# Minibinder mutations against a bacterial 1,4-alpha-glucan branching enzyme

Target sequence: MSQSQTTTNHDEIRKWAEERQGRPAVVRTKGEGGILRIDFGEPEEAFDPIDWDEFFRIFDENDLAFLYQAKTSDGKSSRFNKFVERDRKG

Starting binder: SNPERARERALRLLVELAKGPMTIEQKREVYRELLEVFGSYEKIVEFAKKNLTPVTFEKVMKAFKEIAQ

A model of the two together, with the target as the first chain:
Amino acid sequence: MSQSQTTTNHDEIRKWAEERQGRPAVVRTKGEGGILRIDFGEPEEAFDPIDWDEFFRIFDENDLAFLYQAKTSDGKSSRFNKFVERDRKG
Amino acid sequence: SNPERARERALRLLVELAKGPMTIEQKREVYRELLEVFGSYEKIVEFAKKNLTPVTFEKVMKAFKEIAQ
């Protein structure tokens, strides 16, 4: 049974998201900038859609990694994901 | 990490709390991380109110109510 996994591989992230009807997006905050999210098809007017190229540019520029689960504890597909800082020192 | 990275991390955690598909235990873990950054619930709420849109702030407050149960 799979636990949480971490990756920086772009193809792994895209495939995981798309298999779950997830699309790349940002959530705007006050002032400047936005926070990366995977949008799972429930419309939220606060989400701004972006393409995968822009998603991964921001992901790499901010030294992020993708923490995710393939399955829940009862074996169903999981949509759990979290963006964390990479372990590398730059 | 530097203050700019700390602010970005805090915003990312708040957005995940507001928008992510999470269990209550996962939300509690995010809250513990926020406490490490801010030191108190009151400081987290003030930061969230100042930096999030009203809709996202409302979702954060809903998540905090769920955690408190």

All structures and binding outcomes here are computed predictions, not measurements.

## Helix 1 and the adjoining loop

Round 1. My colleague expects the binder mutation R5->E to weaken binding. Is that so?

Result: Yes, predicted binding is weaker. Binder R5 forms a salt bridge with target D63, which glutamate might repel, but the variant cannot be reliably placed.

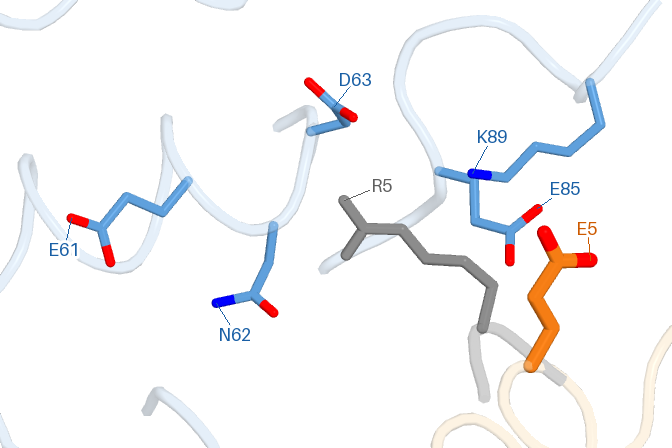
R5->E near target D63 and E85, with the old side chain gray, the new one orange and target residues blue. Here and below, any dashes link polar atoms that lie close in one sampled model; some don't hold up in repeat predictions, and the text doesn't count them.

Round 2. A basic question: what does R5->W do to affinity?

Result: It reduces predicted affinity. Tryptophan has no charge to pair with target D63, a possible cause, although its own position is uncertain.

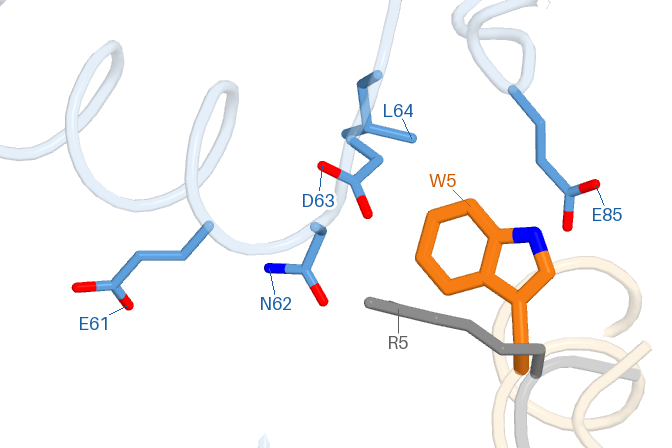
R5->W, overlaid on the earlier pose, near target D63 and E85.

Round 3. For binding, is V15->L + P21->Y + Q26->E + K50->E an upgrade or a downgrade?

Result: A predicted downgrade, so the starting design stays. Binder V15, P21 and Q26 all rest against the target beforehand. With no dependable model of the variant, no single mutation can be blamed.

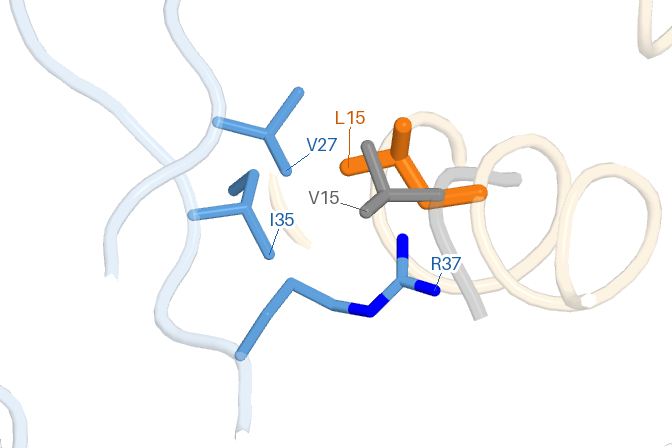
V15->L beside target V27, I35 and R37.

Round 4. Does the K19->Y variant bind more poorly, as my colleague thinks?

Result: No, it is predicted to bind far more strongly and becomes the best design so far. Tyrosine keeps lysine's contacts with target V27 and F47 and adds E44 and A46, though a backbone hydrogen bond to target R37 goes. The broad ring probably covers this partly nonpolar patch better than a flexible, charged chain. Binder E16 also gains a salt bridge with target K82.

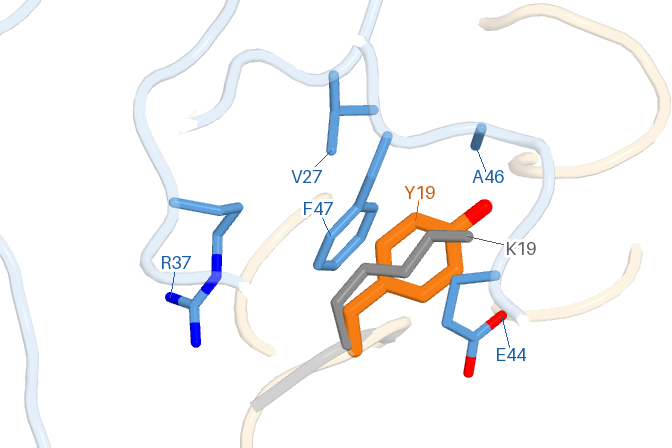
K19->Y among target V27, E44, A46 and F47.

Round 5. What does L11->I + E16->Q + G20->S + P21->Y do to affinity?

Result: It lowers predicted affinity. Binder Q16 trades the salt bridge with target K82 for a hydrogen bond to the backbone of target N81, and Y21 reaches target F40 and E42. Binder I11 and S20 change little, while V15 loses target R37. These mixed changes give no clear cause.

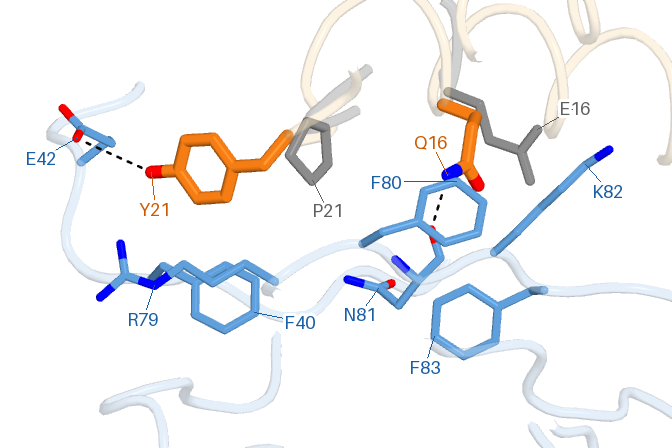
P21->Y and E16->Q with target F40, E42, N81 and K82.

Round 6. Is Y19->R a step up or down for binding?

Result: A predicted step down. Arginine keeps target V27 and F47 and pairs with E45, but gives up E44 and A46. Binder K59 also loses its salt bridge with target E44. Ring packing appears to be worth more than the new charge pair.

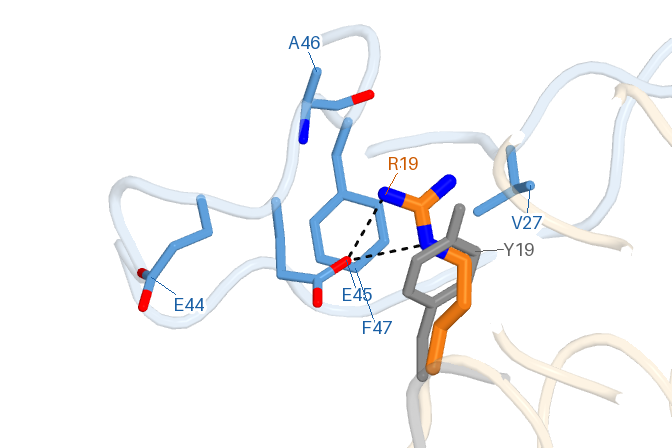
Y19->R with target V27, E44, E45 and F47.

Round 7. My colleague suspects V15->L + E16->Q + G20->N + R32->E weakens binding. Do you agree?

Result: Yes, predicted binding is far weaker, and the variant's placement is unclear. Leucine may crowd the site that binder V15 fills against target V27, I35 and R37, but it is not tested alone.

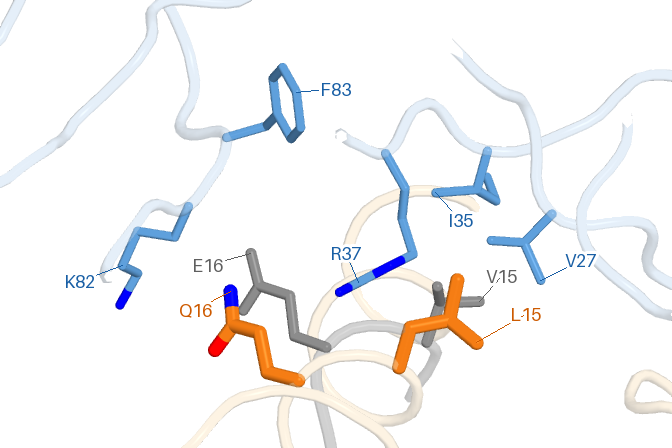
V15->L and E16->Q near target I35, R37 and K82.

Round 8. How does R7->D + L11->F + P21->Y + T53->E affect affinity?

Result: Predicted affinity drops sharply. Beforehand, binder L11 and T53 both lie against target T29. Extra bulk or charge might disturb that spot, but the new contacts are too uncertain to tell.

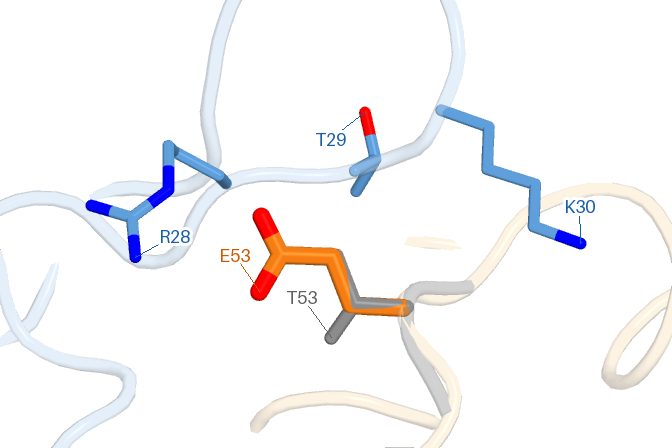
T53->E, overlaid on the earlier pose, near target T29 and K30.

## The target's strands and their borders

Round 9. Is V15->A + E16->Q + V37->F + K50->E an upgrade or a downgrade?

Result: A predicted upgrade, and all four mutations carry forward. Binder A15 keeps only target I35. Binder Q16 gives up the salt bridge with target K82 and hydrogen-bonds to the backbone of target N81, while P21 gains target F40. Binder F37 and E50 make little or no contact, and the source of the gain is unresolved.

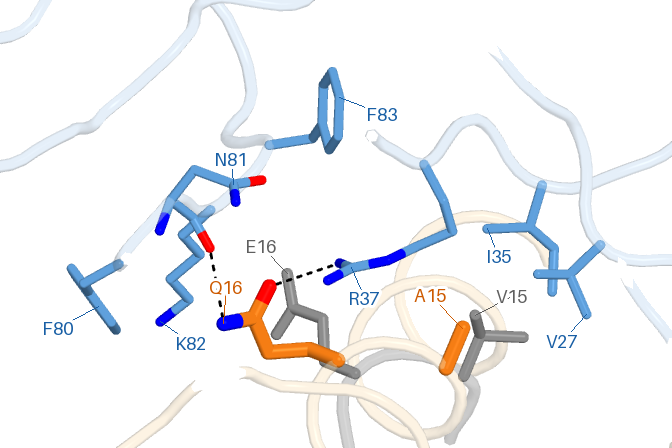
E16->Q and V15->A with target I35, N81 and K82.

Round 10. Does E8->R + A15->V bind more poorly than the best design so far, as my colleague believes?

Result: No, modelled binding is stronger, and both mutations are kept. Binder R8 hydrogen-bonds to target N62, which glutamate only grazes, and the restored valine again spans target V27, I35 and R37. Either could help. Binder R5 now pairs with target E85 instead of D63.

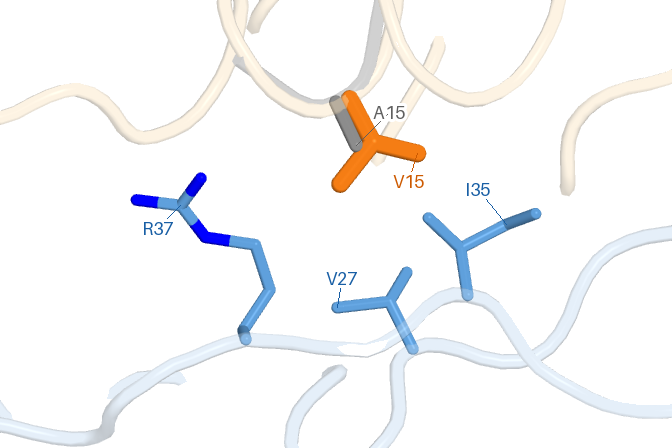
A15->V beside target V27, I35 and R37.

Round 11. What happens to affinity with R5->Y + Q26->M + K49->Q + K59->N?

Result: It is predicted to fall. Binder M26 and Q49 preserve the earlier contacts, but the salt bridges from R5 to target E85 and from K59 to target E44 disappear. A new one from binder R9 to target E85 apparently fails to compensate.

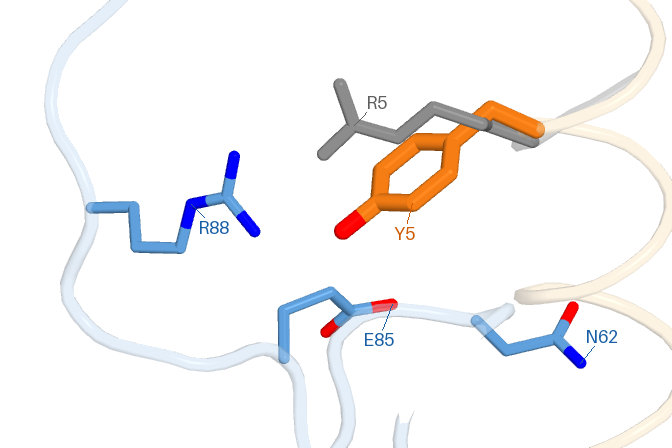
R5->Y near target E85 and R88.

Round 12. Is R8->Q + G20->N + Q26->H + R28->E a gain or a loss for binding?

Result: A predicted loss. Binder Q8 lacks the hydrogen bond to target N62, and H26 leaves target F80. Binder N20 bonds to target R37, but V15 and Q16 lose their hold on that residue. Any of these changes may contribute.

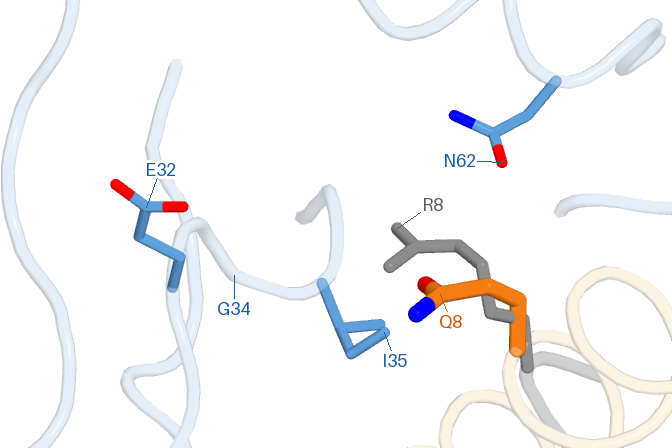
R8->Q near target I35 and N62.

Round 13. My colleague thinks R7->S weakens binding. What is your opinion?

Result: Predicted binding is comparable, and the mutation is not kept. Binder R7 only brushes target G31, so serine probably has little to lose. Binder R5 also loses its salt bridge with target E85, at no evident cost.

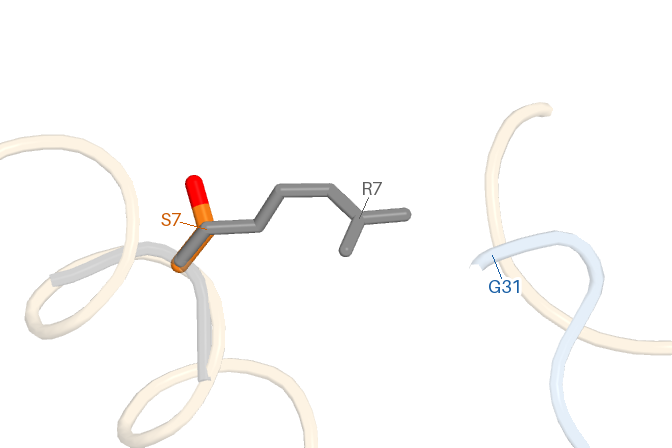
R7->S near target G31.

Round 14. What does V15->E + N51->E do to affinity?

Result: It greatly reduces predicted affinity. Binder E51 retains the backbone hydrogen bond with target K30. Binder E15 forms a salt bridge with target R37 but puts charge against the target's nonpolar V27 and I35, a likely penalty. Binder Q16 also loses its hydrogen bonds.

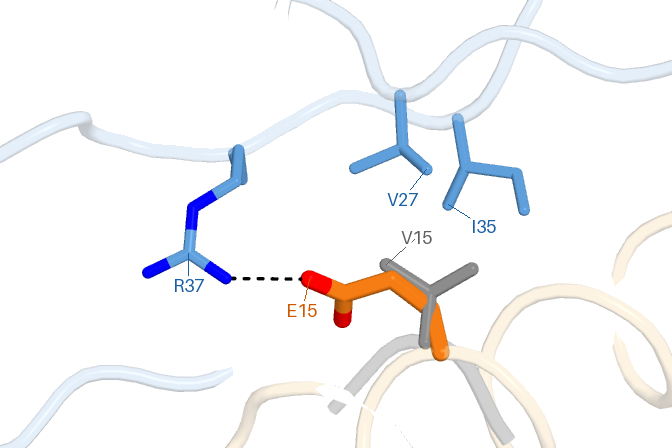
V15->E beside target V27, I35 and R37.

## Around the binder's first loop

Round 15. Is R8->L + P21->Y + Q26->I + E50->D an upgrade or a downgrade?

Result: Neither; it is a predicted sideways move and is not carried forward. Binder Y21 still meets target F40 and R79, and I26 still meets target F80. Hydrogen bonds to target N62 and R37 vanish without an apparent net cost.

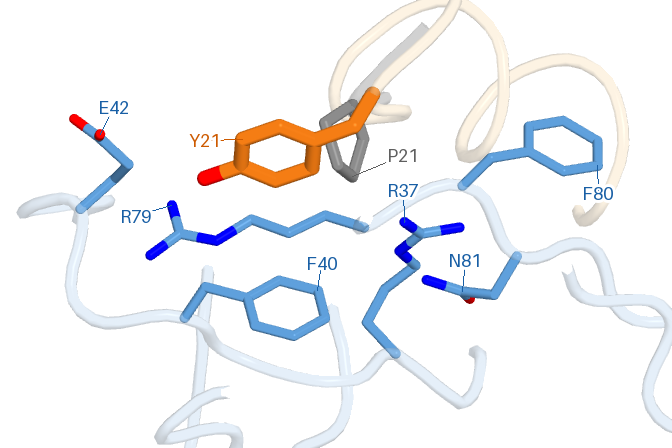
P21->Y with target F40 and R79.

Round 16. Is it true, as my colleague says, that G20->Q binds more poorly?

Result: Yes, predicted binding is far weaker. Glutamine still hydrogen-bonds to target R37, as glycine's backbone does, but binder Q16 loses that partner and P21 leaves target F40 and R79. Glycine's small size and flexibility probably let this loop settle onto the target.

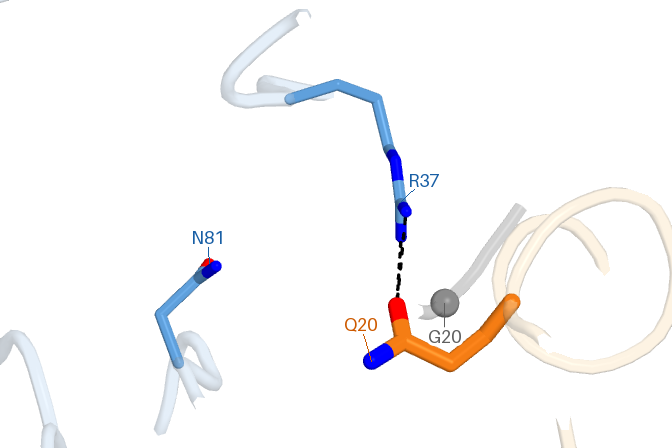
G20->Q near target R37 and N81.

Round 17. How does affinity respond to R5->Y + R12->Y + Y19->R + P21->Y?

Result: Computed affinity falls steeply. Binder Y5 and Y12 forfeit the salt bridges with target E85, although Y12 adds target L36 and F83. Binder R19 pairs with target E44 but loses A46 and F47. Round 6 suggests that Y19->R accounts for part of the drop.

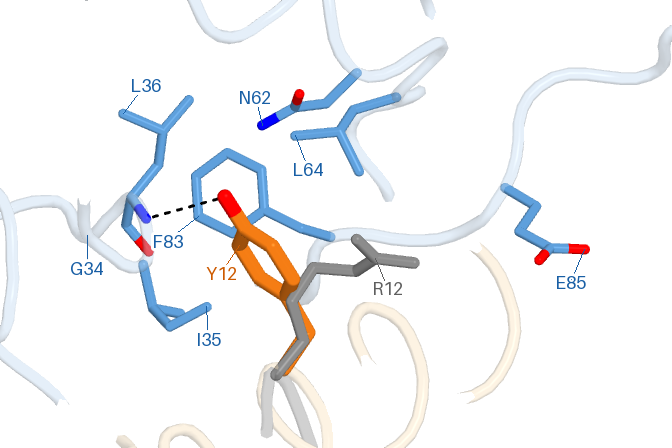
R12->Y among target I35, L36, L64 and F83.

Round 18. For binding, is R5->K + Y19->I a step up or down?

Result: A predicted step down. Binder K5 keeps the charge but not the salt bridge with target E85. Binder I19 holds target V27, E44 and F47 but misses A46. Shorter reach at either position may be responsible.

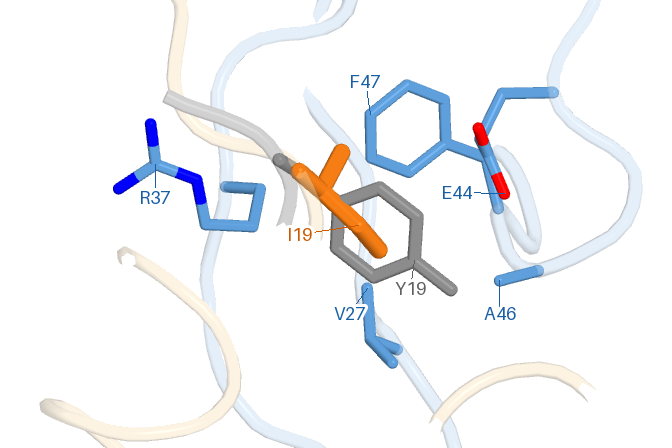
Y19->I among target V27, E44, A46 and F47.

## The whole interface

The best design overall comes from round 10 and is predicted to bind far better than the start. It carries E8->R + E16->Q + K19->Y + V37->F + K50->E.

Final binder: SNPERARRRALRLLVQLAYGPMTIEQKREVYRELLEFFGSYEKIVEFAKENLTPVTFEKVMKAFKEIAQ

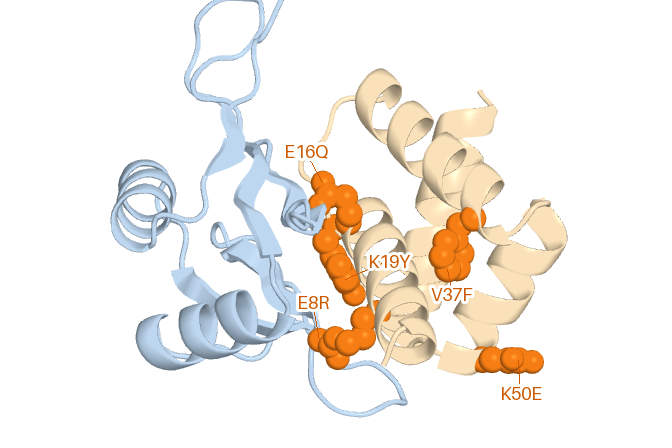
The final complex, with the target pale blue, the binder pale orange and side chains that differ from the start as orange spheres.

The predictions favor an interface carried by binder helix 1 and the following loop. Single mutations support tyrosine at 19 against target V27 and F47, glycine at 20 beside target R37, and arginine at 5 near the acidic target residues D63 and E85.

Less certainly, combined mutations favor a compact nonpolar valine at binder position 15, hydrogen-bonding glutamine at 16, and arginines at 8 and 12 facing target N62 and E85, respectively. Binder position 7 tolerates serine, and positions 21 and 26 seem to accept some alternatives that preserve packing.

The predictions argue against lysine or arginine at binder position 19, a side chain at 20, glutamate or tryptophan at 5 and, tentatively, extra bulk or charge at 15, even when that charge makes a new salt bridge.